Student: The target is the EIIA component of the ascorbate-specific PTS system from Gammaproteobacteria. Its site combines helices and loops, with hydrophobic residues among charged ones.

Target: MLKALLVEANAIQLQVDAKNWQEALDIAARPLLEHHFINPSYLHAIKTTTEETGPYYVFEDERFALPHARPEDGVNRLGFSLVTLKHPITIQSSPEVDLIIMLCALDGHSHIEQGLRPIFERLSDARIREQLKQATTKEEVLNLL

Starting minibinder, 75 residues: SREERAVAKALKRFSKFVVYLPQGDENSDDGTELEEDFELLFDMGVDYLRKNGASADAIDEFRREAQELIKEVRR

Tutor: All structures and binding effects here are model predictions, and experiments might show otherwise.

Student: Lys9, in the binder's first helix, forms a salt bridge with target Asp61. Would leucine in its place hurt binding?

Tutor: No, it's predicted to help. Leucine rests against Asp61 without the bridge, so the contacts don't explain the gain. This mutant becomes the current lead.

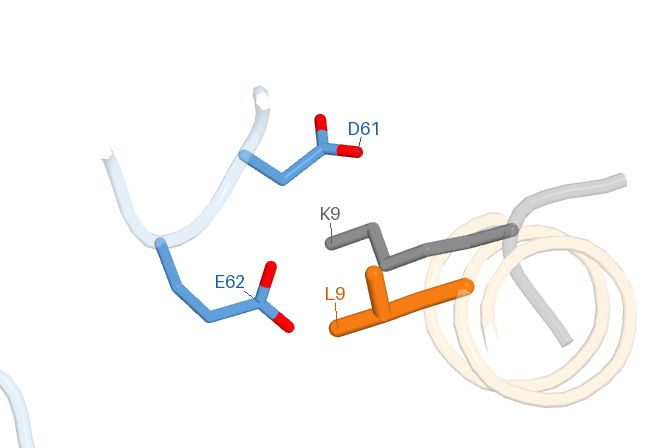
Leucine (orange) in place of Lys9 (gray), with target Asp61 and Glu62 (blue). Dashes in these pictures mark polar contacts in a single prediction; some don't hold up in repeat predictions, and the text doesn't count them.

Student: Binder Lys12 pairs with target Glu60 and Asp61, Tyr20 contacts target Tyr56, His68 and Arg70, and Gln23 grazes Arg70. Does glutamate in place of Lys12, with arginines in place of the other two, leave affinity intact?

Tutor: No, predicted affinity drops. Glutamate sits near both acids and the arginines near Arg70, suggesting charge repulsion.

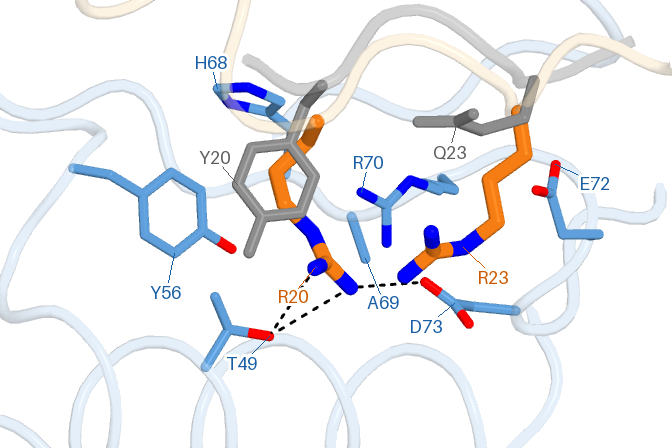
Arginines in place of Tyr20 and Gln23, with target Tyr56, His68 and Arg70.

Student: Binder Arg13 contacts target Phe59, Glu62, Phe120 and Ser124, while Gly24 and Asp25 have no lasting partners. With tryptophan, threonine and tyrosine in their respective places, does the mutant bind less or more avidly?

Tutor: More avidly, by prediction, and the current lead takes all three. Trp13 nestles among target Phe59, Phe64, Leu66, Ile119 and Phe120, Thr24 meets target Pro71, and Tyr25 brushes the surface. Hydrophobic burial may help, but no swap earns the credit alone.

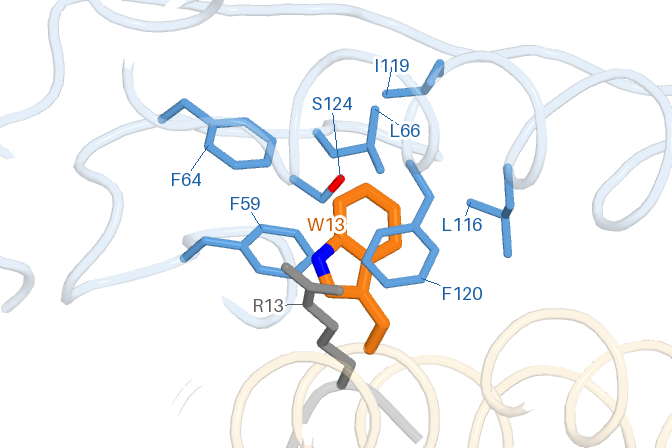
Tryptophan in place of Arg13, with target Phe59, Phe64, Leu66 and Phe120.

Student: Binder Leu9 now touches target Glu62, Phe120 and Ser124, Lys12 pairs with target Asp61 and Glu62, and Leu21 meets target Ile112. How do lysine, asparagine and glycine in their respective places change binding?

Tutor: They erode predicted binding severely. The binder shifts, Lys9 leaves Phe120, Asn12 has only a hydrogen bond to Glu62, and Gly21 loses Ile112. Glycine may also loosen the helix.

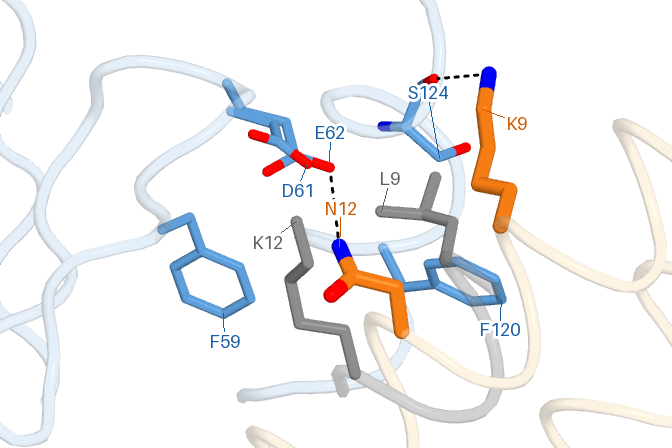
Lysine in place of Leu9 and asparagine in place of Lys12, with target Glu62 and Ser124.

Student: Lys51, in the binder's second helix, grazes target Glu121. Would histidine in its place hurt?

Tutor: No real effect is predicted. Histidine makes no lasting contact, but there seems little to lose. Lysine stays.

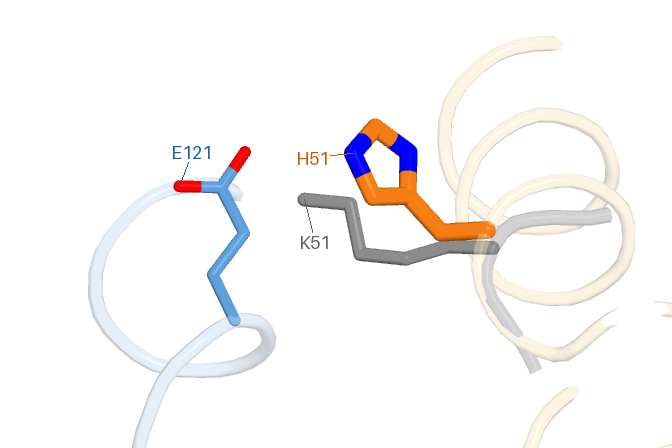
Histidine in place of Lys51, with target Glu121.

Student: Binder Tyr48 lies against target Phe120 and Ser124, Lys12 has its salt bridges, and Leu21 meets target Ile112. Do tryptophan, tyrosine and methionine in their respective places leave affinity intact?

Tutor: No, modelled affinity falls. Met21 keeps Ile112, but Trp48 loses Ser124, and Tyr12 trades the bridges for a hydrogen bond to target Glu62. Either loss could contribute.

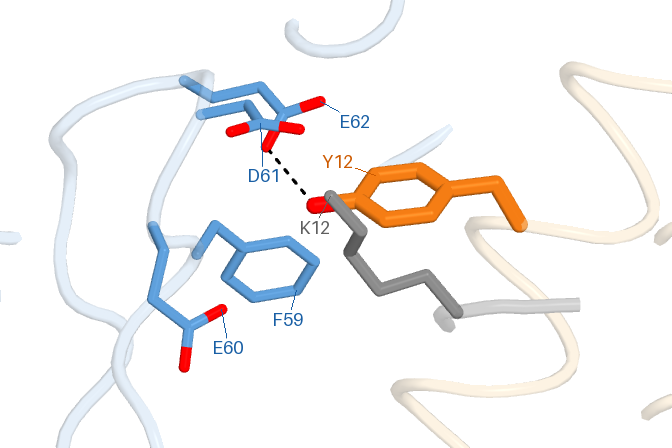
Tyrosine in place of Lys12, with target Phe59, Asp61 and Glu62.

Student: Binder Trp13 occupies the hydrophobic patch around target Phe59 and Phe120. With isoleucine in its place, is binding less or more avid?

Tutor: About equally avid, in the prediction. Isoleucine touches just those two rings, so tryptophan's wider reach appears dispensable. The current lead keeps tryptophan.

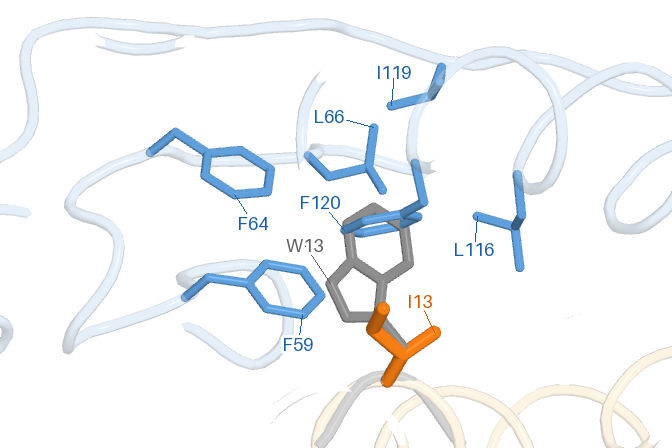
Isoleucine in place of Trp13, with target Phe59, Phe64 and Phe120.

Student: Binder Lys16 hydrogen-bonds to the backbone of target Val58 and leans on Phe59. How does leucine in its place change binding?

Tutor: It's expected to erode binding sharply. Leucine still meets Phe59, but its side chain cannot donate a hydrogen bond, the likely cost. A salt bridge from binder Glu26 to target Arg70 also disappears.

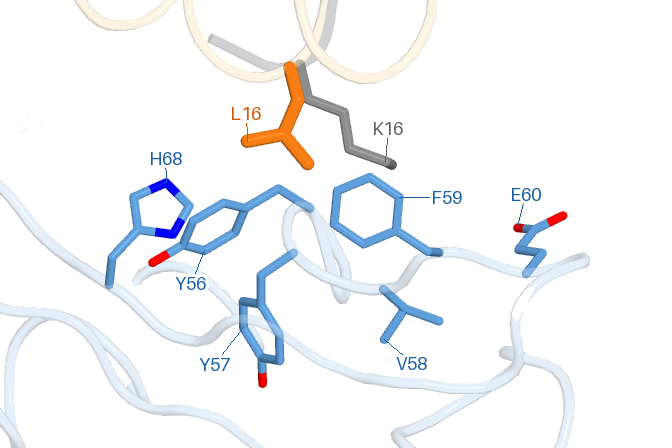
Leucine in place of Lys16, with target Val58 and Phe59.

Student: Binder Met44 touches target Leu116, Arg117 and Phe120. Would isoleucine in its place hurt?

Tutor: Yes, it's predicted to hurt. Isoleucine keeps Arg117 and Phe120 but loses Leu116, probably because its shorter, branched side chain lacks the reach.

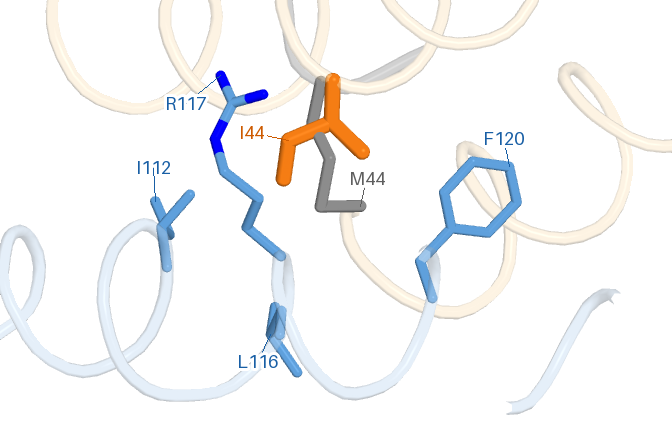
Isoleucine in place of Met44, with target Leu116, Arg117 and Phe120.

Student: Does threonine in place of binder Tyr48, which covers target Phe120 and Ser124, leave affinity intact?

Tutor: No, predicted affinity drops steeply. Threonine retains only Phe120, and presumably covers much less surface than the aromatic ring.

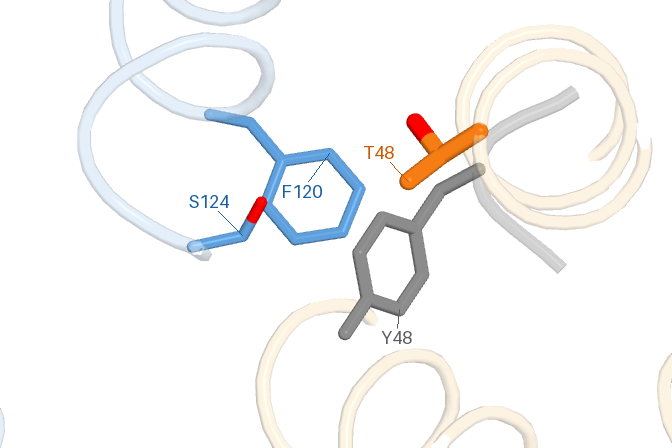
Threonine in place of Tyr48, with target Phe120 and Ser124.

Student: Binder Leu40 contacts target His109, Ile112 and Glu113, Lys12 pairs with the acidic loop, and Lys51 grazes target Glu121. With glutamate, tyrosine and arginine in their respective places, is binding less or more avid?

Tutor: Far less avid, as modelled. Glu40 hydrogen-bonds to His109 but sits near negative Glu113, Tyr12 forfeits the salt bridges, and Arg51 still only grazes. Repulsion and lost charge pairing may add up.

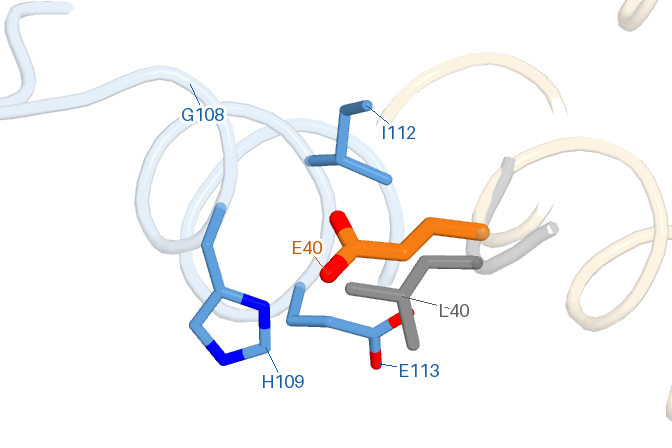
Glutamate in place of Leu40, with target His109, Ile112 and Glu113.

Student: Binder Ala10 just brushes target Phe120. How does serine in its place change binding?

Tutor: It leaves predicted binding about as is. Serine makes the same faint contact, as might suit a peripheral position. Alanine stays.

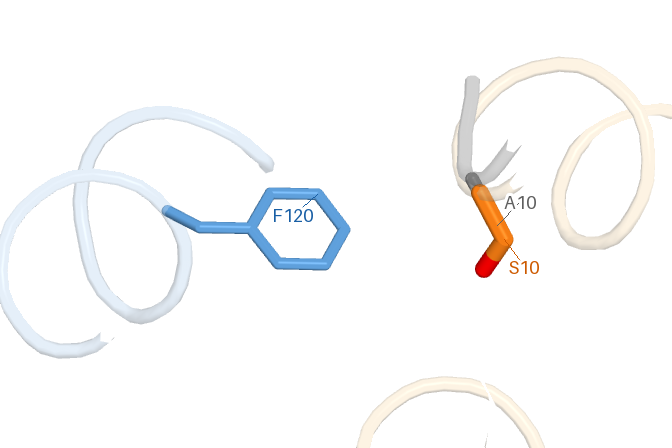
Serine in place of Ala10, with target Phe120.

Student: Binder Leu9 touches target Glu62, Phe120 and Ser124, Gln23 meets target Arg70, and Leu41 skims target Ile112 and Leu116. Would methionine, glycine and lysine in their respective places hurt?

Tutor: Yes, they're predicted to hurt badly. Met9 keeps only Phe120, Gly23 loses Arg70, and Lys41 brings a charge against Ile112. Binder Tyr20 also lets go of target His68 and Ala69, so several losses may share the blame.

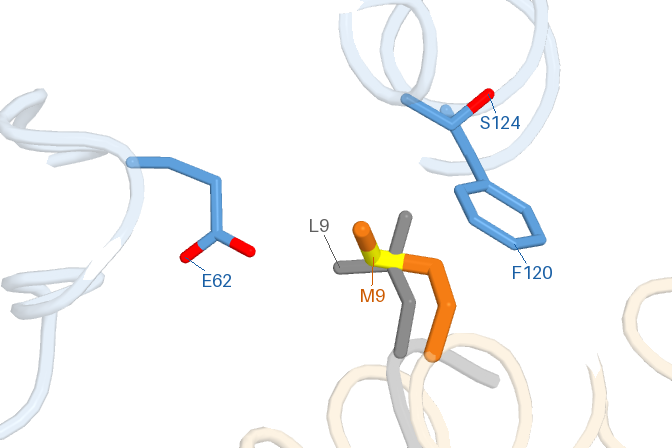
Methionine in place of Leu9, with target Glu62, Phe120 and Ser124.

Student: Does glutamate in place of binder Met44, against target Leu116, Arg117 and Phe120, leave affinity intact?

Tutor: No, computed affinity plunges. Glutamate loses Leu116 and touches Arg117 without forming a salt bridge. Its charge probably sits poorly against Phe120.

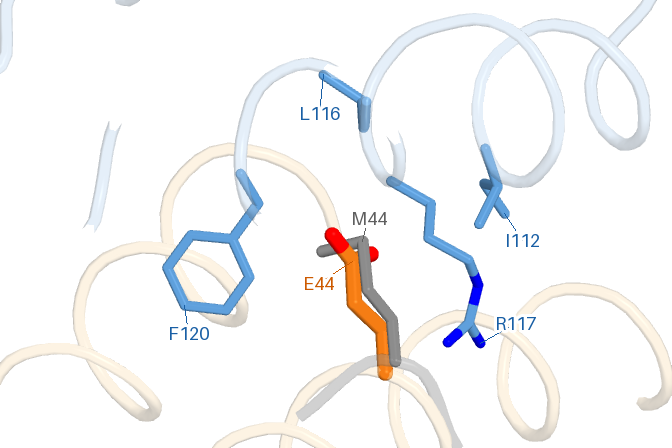
Glutamate in place of Met44, with target Leu116, Arg117 and Phe120.

Student: With methionine in place of binder Leu41, which skims target Ile112 and Leu116, is binding less or more avid?

Tutor: Less avid, by prediction. Methionine settles against Ile112, while binder Gln23 loses target Arg70. These contacts don't clearly explain the decline.

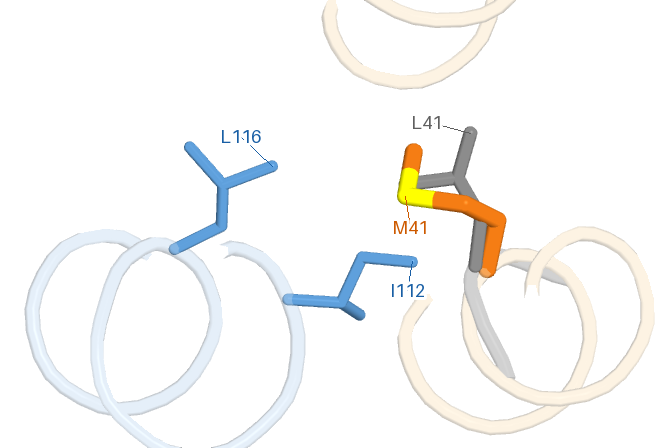
Methionine in place of Leu41, with target Ile112 and Leu116.

Student: Asn27, in the binder's loop, has no lasting target contact. How does glutamate in its place change binding?

Tutor: It boosts predicted binding, and the swap joins the current lead. Glu27 finds no partner either, and binder Glu26 loses its bridge to target Arg70, so the contacts leave this unexplained.

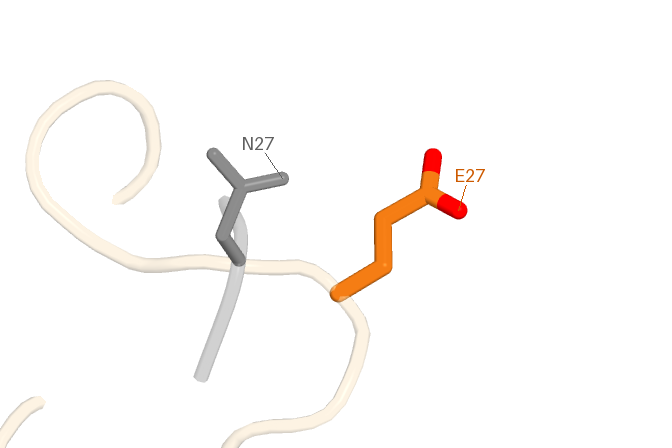
Glutamate in place of Asn27, with the old binder overlaid on the new pose and no target residue near enough to draw.

Student: Which design is best overall?

Tutor: The one carrying Leu9, Trp13, Thr24, Tyr25 and Glu27. It is predicted to bind far better than the start, with a confidently modelled interface.

Final sequence: SREERAVALALKWFSKFVVYLPQTYEESDDGTELEEDFELLFDMGVDYLRKNGASADAIDEFRREAQELIKEVRR

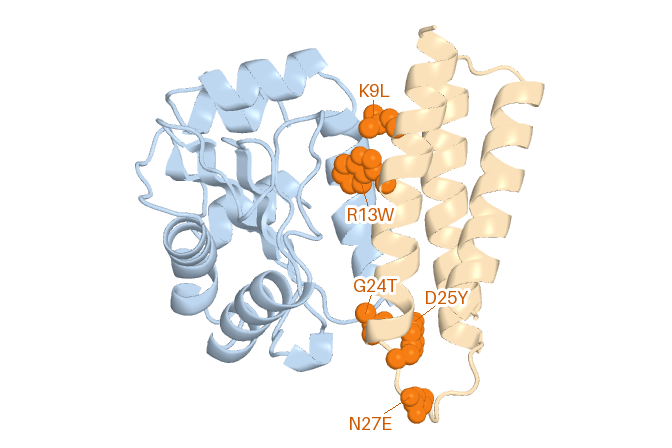
The final complex, with the target pale blue, the binder pale orange and the changed side chains as orange spheres.

Student: What does this target want from a binder?

Tutor: The predictions favor hydrophobic cover over target Phe59, Ile112, Leu116 and Phe120. On the binder's first helix, that means leucine at 9 and tryptophan or isoleucine at 13, alongside Phe17 and Leu21. On the second, they favor methionine's reach at 44, tyrosine's ring at 48 and leucine at 41, alongside Leu40.

Around that core, they favor binder Lys16 bonding to the target backbone, and glutamate at 27. Keeping binder Lys12 beside the acidic loop and Tyr20 against target His68 and Ala69 also looks useful, though that evidence comes from combined swaps.

The predictions argue against placing like charges together, putting charges on the hydrophobic patch, and shortening the binder's side chains at 44 and 48.